Interviewer: How does a binder grip a site where an exposed, largely nonpolar loop lies beside helices carrying both greasy and charged side chains? That is the problem posed by this ribbon-helix-helix domain-containing protein from Sulfolobus acidocaldarius.

The target: MRIKVPKEWYEILNQIARKKHITLSNLIAEISKSTECLGLPYISSTQYKQINVSIEDKQIEWKIEKFLFCN

The starting nanobody: DVQLVESGGGLVQPGGSLRLSCAASGRIDSNYIMGWFRQAPGKEREFVVAIDWDGTTYDAVSLEGRFTISRDNAKNTVYLQINSLRPEDTAVYYCASRRLPPSGSYDYRNTPVYWGQGTLVTVSS

The two are predicted to dock like this:
Amino acid sequence: MRIKVPKEWYEILNQIARKKHITLSNLIAEISKSTECLGLPYISSTQYKQINVSIEDKQIEWKIEKFLFCN
Amino acid sequence: DVQLVESGGGLVQPGGSLRLSCAASGRIDSNYIMGWFRQAPGKEREFVVAIDWDGTTYDAVSLEGRFTISRDNAKNTVYLQINSLRPEDTAVYYCASRRLPPSGSYDYRNTPVYWGQGTLVTVSS
Repeated sequence: MRIKVPKEWYEILNQIARKKHITLSNLIAEISKSTECLGLPYISSTQYKQINVSIEDKQIEWKIEKFLFCN
Repeated sequence: DVQLVESGGGLVQPGGSLRLSCAASGRIDSNYIMGWFRQAPGKEREFVVAIDWDGTTYDAVSLEGRFTISRDNAKNTVYLQINSLRPEDTAVYYCASRRLPPSGSYDYRNTPVYWGQGTLVTVSS
């Protein structure tokens, strides 16, 4: 599926994926199934990135937000 | 709970370097994340860099690696090293902190974010 996230979220997700030695798509799949979160202060943006991911989860954009900010 | 005090701001020339400090007071344990944000006049506050509890750092790619966060846990202090300063880096720099609740809980939503008062960095000839 195709998802749209703020540019800064995309950049941070890639940095996390590199630390874990996994792909961004696999990290997003982990986020889809997990309740853990990072807890960053909220980051807003005016620019967005589209990402193609192998999972089907219509709530994934919300789950990414909760993962990053624990909100 | 937690008070954050930034220091080290001032006037610097383009191409220079500056180190900002953020001292935390109150009870800080190893389960917290710290970050630096900045706000230029007339703009929204933007993310600069963060460090999590295990020492992993995250940065805004648009800043080209010129901004480095580090932490001294013995002093409850984080630092922001700013290199190759440019006029567009002129802003008030804010330290932020969030203590994470015990792991295994989805109830992190009520954990507050603490902000410092800000320190002004001016880059001008």

Designer: It has to cover nonpolar surface while giving polar groups partners. All structures and binding effects here are computed rather than measured, and may be mistaken. Numbering runs sequentially along each chain, not by an antibody scheme, and the baseline is the best design so far.

Interviewer: Take T56R, L100F and Y108I. Binder Thr56 hydrogen-bonds to target Lys19, Leu100 grazes the target loop, and Tyr108 rests on target Cys37 and Cys70. Can this variant out-bind the starting design?

Designer: No, it is predicted to fall far short, with no reliable binding pose. Arginine may repel target Lys19, but the three edits cannot be separated.

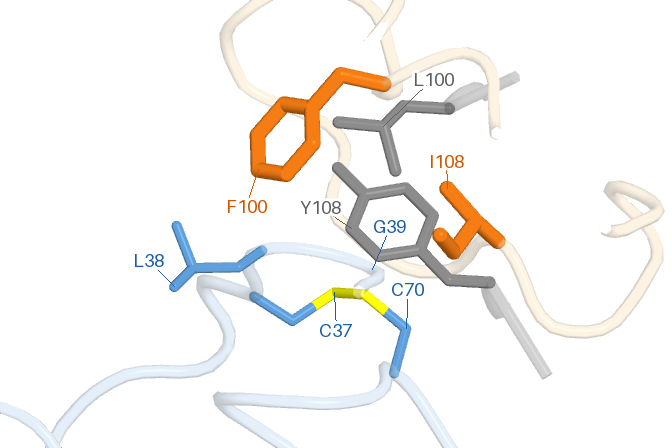
Y108I and L100F near target Cys37, Leu38 and Cys70, with old side chains gray, new ones orange and target residues blue. Only one of the repeated predictions is pictured each time, with dashes for its possible hydrogen bonds; the text follows the consensus of the predictions, so the two can differ.

Interviewer: In CDR3, Arg98 lies against target Gly39 and hydrogen-bonds to the Phe69 backbone. How would R98W change the interaction?

Designer: It would weaken it greatly in the model, leaving no convincing pose. A rigid indole probably cannot reproduce arginine's reach and hydrogen bonding.

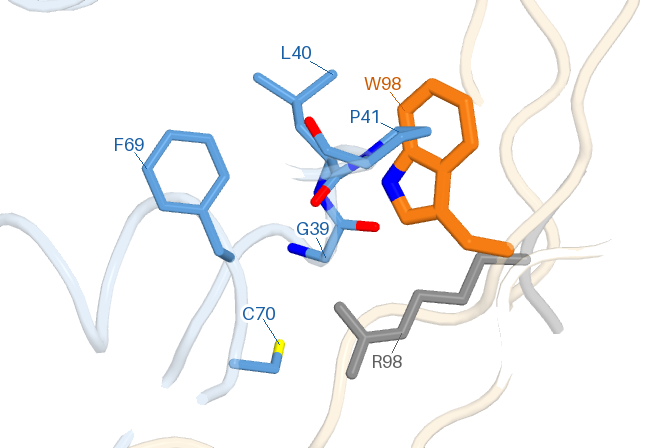
R98W overlaid on the baseline pose, near target Gly39 and Phe69.

Interviewer: Binder Ala96 just brushes target Pro41, and Ser103 has no lasting contact. With A96I and S103K, is binding tighter or looser?

Designer: Tighter, by prediction, so both edits enter the baseline. Ile96 sits against target Pro41, plausibly filling a gap, though Lys103 could contribute without steady contact. Target Lys19 trades its bonds with binder Asp54 and Thr56 for one with the Thr57 backbone.

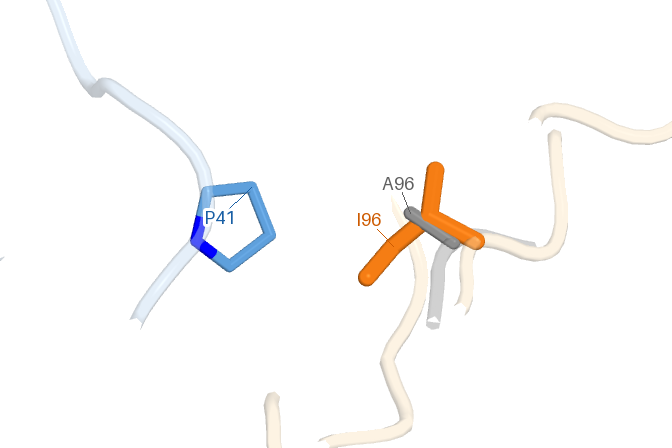
A96I beside target Pro41.

Interviewer: In CDR2, Tyr58 now covers target Ile16, Leu38 and Leu40, while binder Arg98 bonds to the target backbone at Gly39, Phe69 and Cys70. Can Y58F with R98Y beat the baseline?

Designer: No, predicted binding drops sharply, and no dependable pose emerges. Losing arginine's bonds may be enough to explain that, so phenylalanine's effect stays unknown.

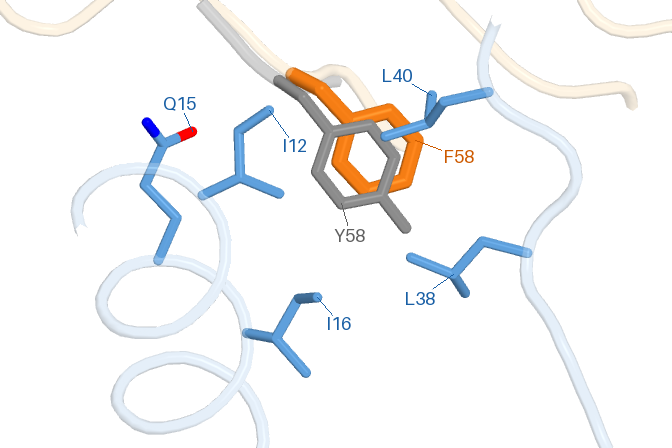
Y58F overlaid on the baseline pose, near target Ile16, Leu38 and Leu40.

Interviewer: Binder Ile96 meets target Pro41, and Tyr108 meets target Cys37 and Cys70. What would I96A with Y108W do?

Designer: It would weaken predicted binding. Tryptophan keeps both cysteine contacts, but alanine hardly reaches the proline, which suggests that the bulk at 96 is useful.

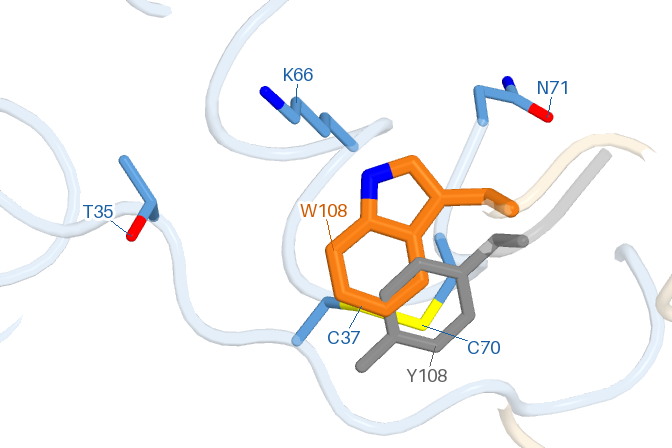
Y108W near target Cys37 and Cys70.

Interviewer: T56Y, Y58S and D59L alter the CDR2 residues that touch target Lys19, the nonpolar patch around Leu40, and Gln15, respectively. Tighter or looser?

Designer: Much looser, the model says, with no trustworthy pose. Serine may leave the patch uncovered, although either other edit could also hurt.

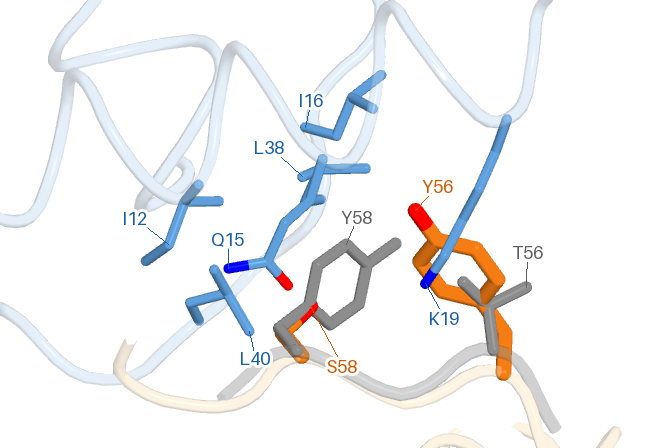
Y58S and T56Y overlaid on the baseline pose, near target Ile16, Lys19 and Leu40.

Interviewer: Binder Asp54 and Arg99 have no steady partners, while Val113 leans on target Pro41. Can D54G, R99E and V113A together outdo the baseline?

Designer: No, the variant is expected to bind far worse, and its placement is uncertain. Trimming valine may expose the proline, while the other edits could disturb the binder's loops.

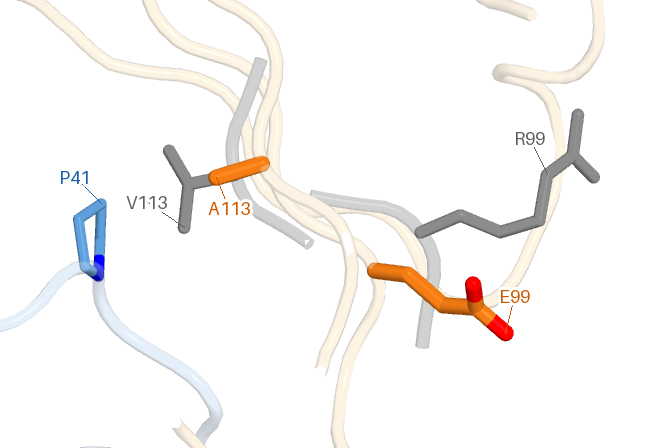
V113A and R99E overlaid on the baseline pose, with target Pro41.

Interviewer: In CDR3, Leu100 rests on target Gly39. How would L100P affect binding?

Designer: It would weaken it, by prediction. Proline only skims target Leu38, and binder Tyr58 loses target Leu40. Its shorter reach or constrained backbone may spoil the fit.

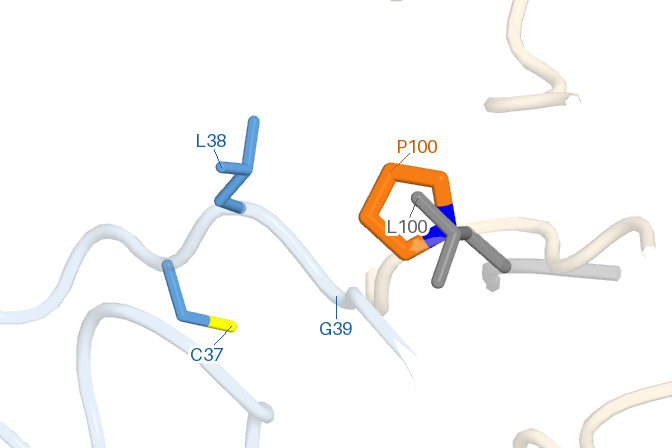
L100P near target Leu38 and Gly39.

Interviewer: In CDR1, Ile33 grazes the target loop, and in CDR2, the Asp59 backbone bonds to target Gln15. Do I33L and D59G tighten or loosen the grip?

Designer: They loosen it in the model. Leu33 settles on target Leu40 and Gly59 keeps the backbone bond, but binder Tyr58 loses Leu40. Competition for that leucine, or glycine's flexibility, could be responsible.

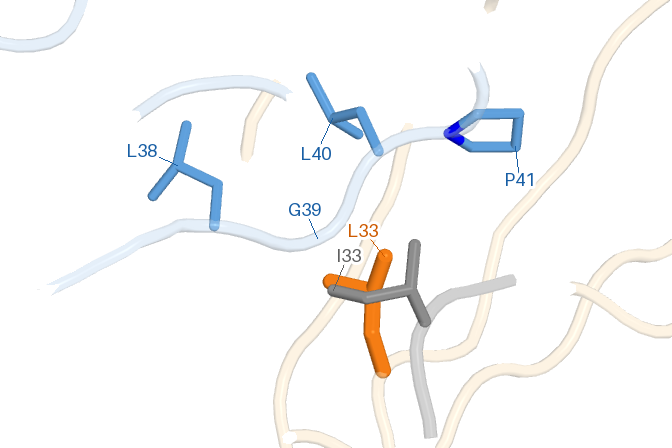
I33L beside target Leu38 through Pro41.

Interviewer: Consider I33V, Y58H and I96M, where the old residues graze the target loop, cover its nonpolar patch and meet its Pro41. Can this variant bind better?

Designer: No, it falls far short in the prediction and finds no clear pose. Histidine may be too polar for the patch, but it is not tested alone.

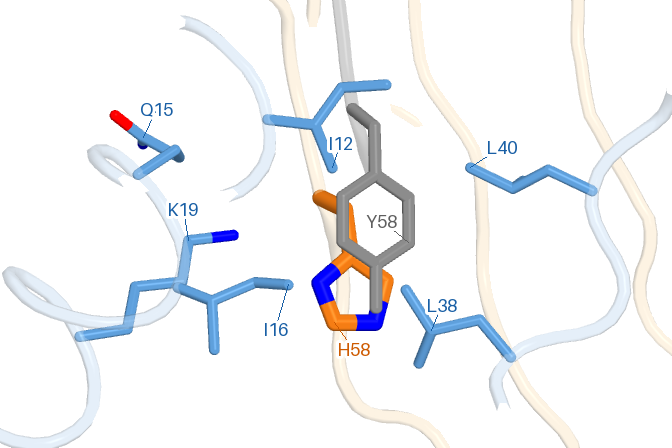
Y58H near target Ile16, Leu38 and Leu40.

Interviewer: How would T56V, Y58H and D59Y change things, at the positions touching target Lys19, that same patch and Gln15?

Designer: They would greatly weaken modelled binding, leaving the pose unresolved. Histidine is again a suspect. Position 59 bonds through its backbone, so that contact says little about its side chain.

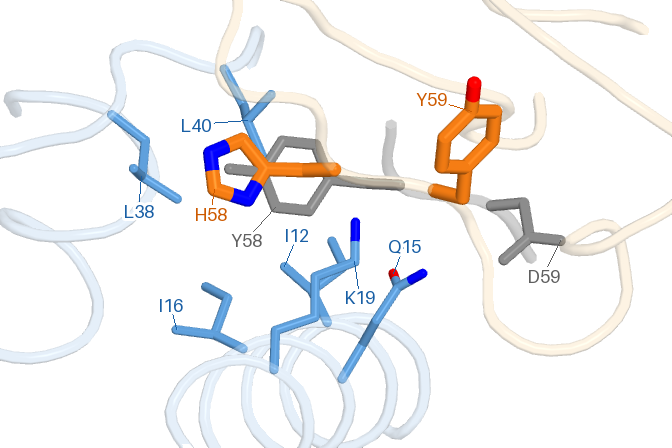
Y58H and D59Y near target Gln15, Ile16 and Leu40.

Interviewer: Y58W, R98Y and Y108E replace the residues on the target's patch, backbone and cysteines, respectively. Tighter or looser?

Designer: Far looser as computed, without a credible pose. Three contact regions change together, and tryptophan's bulk, the lost arginine or glutamate's charge could each be costly.

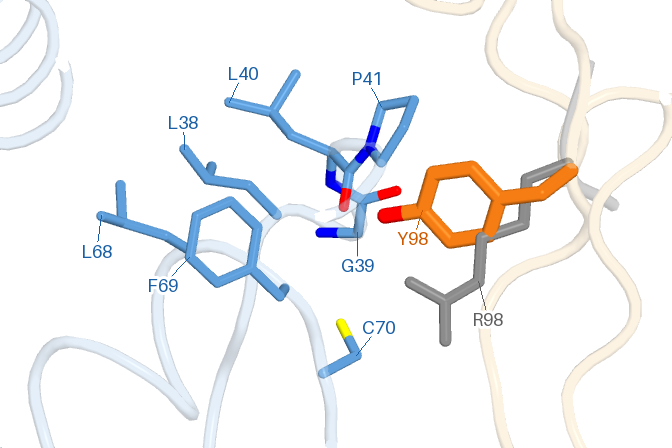
R98Y overlaid on the baseline pose, near target Gly39, Phe69 and Cys70.

Interviewer: Can Y58M with D59E, again at the target's patch and Gln15, out-bind the baseline?

Designer: No, it is predicted to be far weaker, with no settled pose. Both edits add side-chain flexibility, which may make them harder to seat.

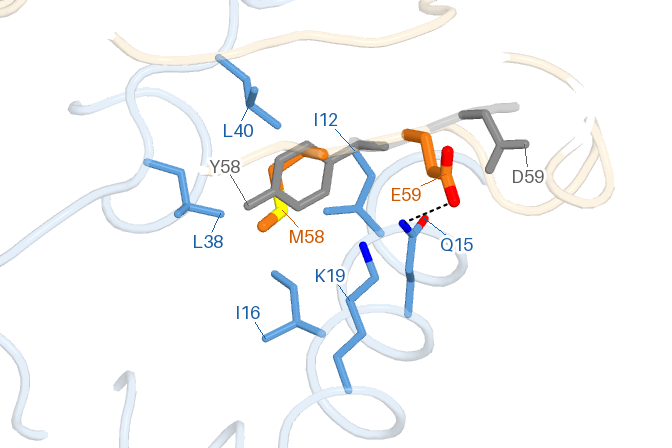
Y58M and D59E near target Gln15, Ile16 and Leu40.

Interviewer: What would Y58L alone do, replacing the ring on target Ile16, Leu38 and Leu40?

Designer: It would weaken predicted binding. Leucine touches target Gln15 and Leu40, and binder Thr56 slips off target Lys19. In this setting, the smaller side chain seems to cover the patch less well.

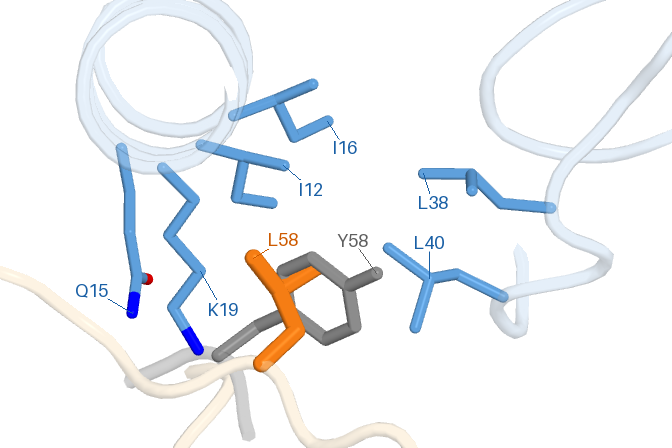
Y58L near target Gln15, Ile16 and Leu40.

Interviewer: L100W enlarges the residue resting on target Gly39. Is binding tighter or looser?

Designer: Much looser, by prediction, and the pose becomes unreliable. There is probably too little room for an indole against the target loop.

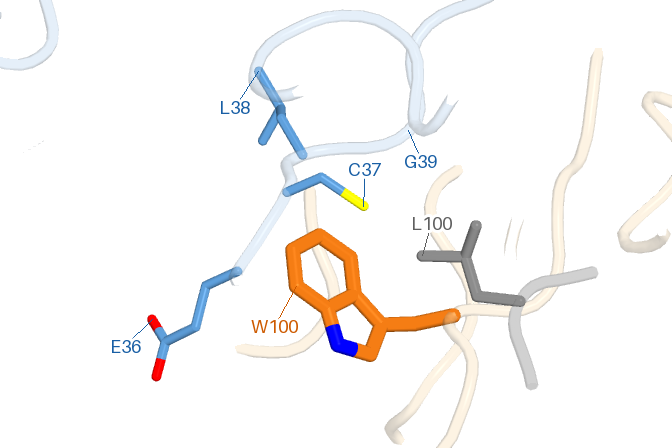
L100W beside target Glu36 through Gly39.

Interviewer: In CDR2, Asp52 makes no steady contact. Can D52L beat the baseline?

Designer: Yes, the model says it can, and the edit is carried forward. Leu52 lightly touches target Leu38 and Leu40, while binder Tyr58 gains target Ile12 and Gln15, and binder Ile33 gains target Gly39. Removing a charge beside nonpolar surface probably helps the neighbors settle.

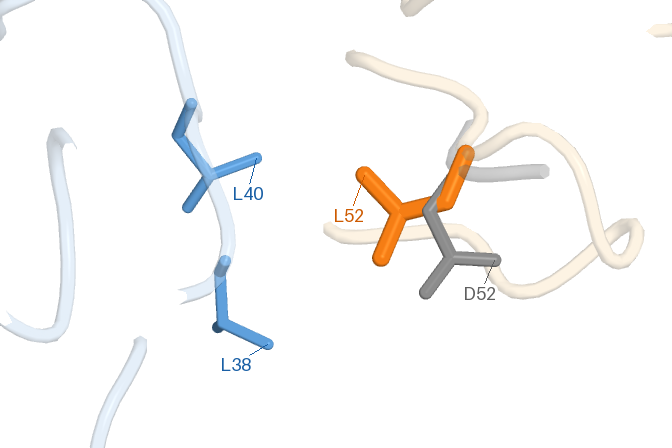
D52L near target Leu38 and Leu40.

Interviewer: Binder Arg98 now bonds to target Asn71 and the backbone of Gly39, Leu40 and Phe69. How would R98Y alone change the interaction?

Designer: It would weaken it severely as modelled, with no convincing pose. One hydroxyl presumably cannot replace a guanidinium group that donates hydrogen bonds in several directions.

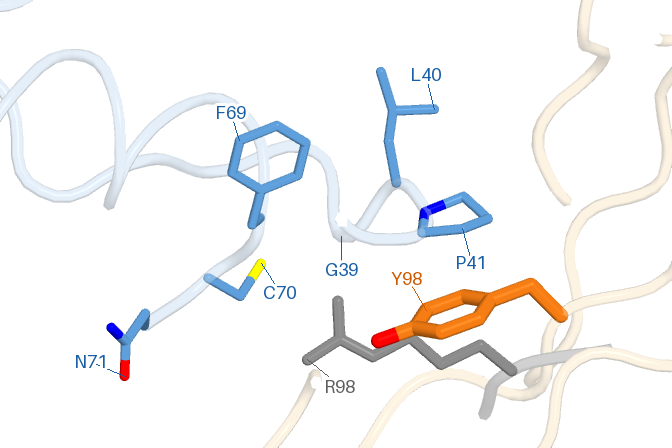
R98Y near target Gly39, Leu40, Phe69 and Asn71.

Interviewer: Binder Ala50 brushes target Leu40, and Leu100 still rests on target Gly39. Tighter or looser with A50V and L100F?

Designer: Far looser in the prediction. Val50 meets target Leu40 and contacts appear elsewhere, but Phe100 only grazes target Leu38. The contacts don't explain so large a drop, though an aromatic at 100 may again fit poorly.

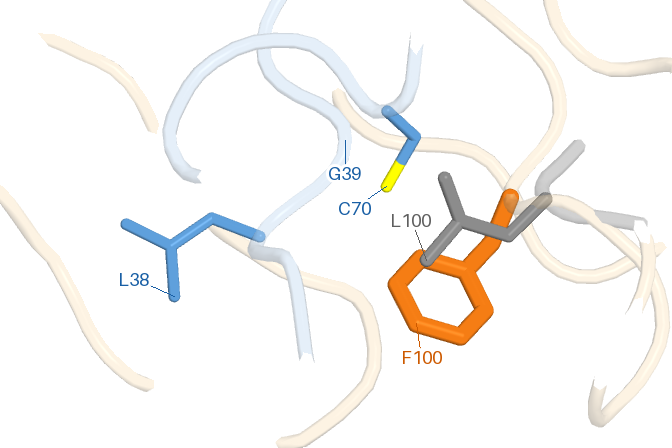
L100F near target Leu38, Gly39 and Cys70.

Interviewer: Binder Ile33 and Leu100 both touch target Gly39, and Tyr58 lies along target Ile12, Gln15, Ile16 and Lys19. Can I33V, Y58L and L100V out-bind the baseline?

Designer: Yes, they are predicted to, and all three are kept. Leu58 meets target Ile12, Gln15 and Leu40, both valines skim the loop, and binder Lys103 gains a salt bridge to target Glu36. Since Y58L alone fares worse in the earlier baseline, Leu52 or the valines may allow a different fit, but no single edit can take credit.

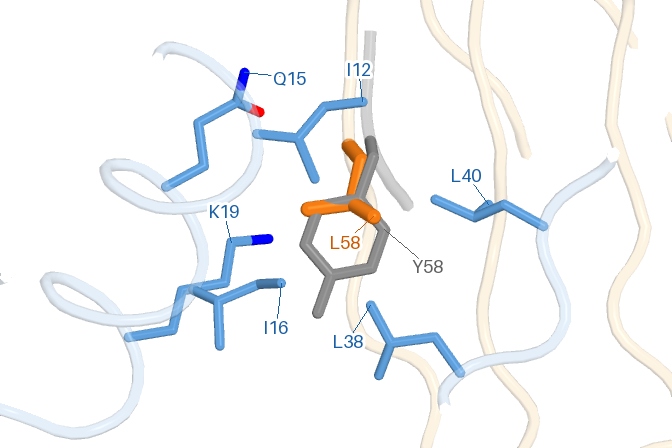
Y58L near target Ile12, Gln15 and Leu40.

Interviewer: Which design is best overall?

Designer: That one, carrying I33V, D52L, Y58L, A96I, L100V and S103K. It is predicted to bind far better than the start, with a confidently modelled interface.

Its sequence: DVQLVESGGGLVQPGGSLRLSCAASGRIDSNYVMGWFRQAPGKEREFVVAILWDGTTLDAVSLEGRFTISRDNAKNTVYLQINSLRPEDTAVYYCISRRVPPKGSYDYRNTPVYWGQGTLVTVSS

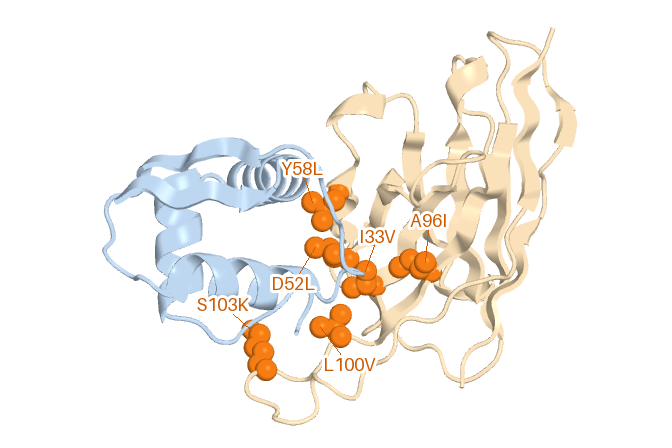
The final complex, with the target pale blue, the binder pale orange and side chains that differ from the start as orange spheres.

Interviewer: So what does this target want from a binder?

Designer: The predictions favor arginine at 98, bonding to the target backbone at Gly39 and Phe69. They favor nonpolar cover for target Pro41 from binder Phe37, Ile96 and Val113, with Phe47 on target Ile12 and Ile43, and Tyr108 on target Cys70. In CDR2, leucine beats aspartate at 52, and 58 takes tyrosine or leucine depending on its neighbors. At the rim, the binder backbone at 57 and 59 holds target Lys19 and Gln15, and Lys103 can pair with target Glu36.

They argue against aromatics at 98 and against tryptophan or proline at 100. Phenylalanine at 100 and serine or histidine at 58 also look worth avoiding, though they appear only alongside other edits.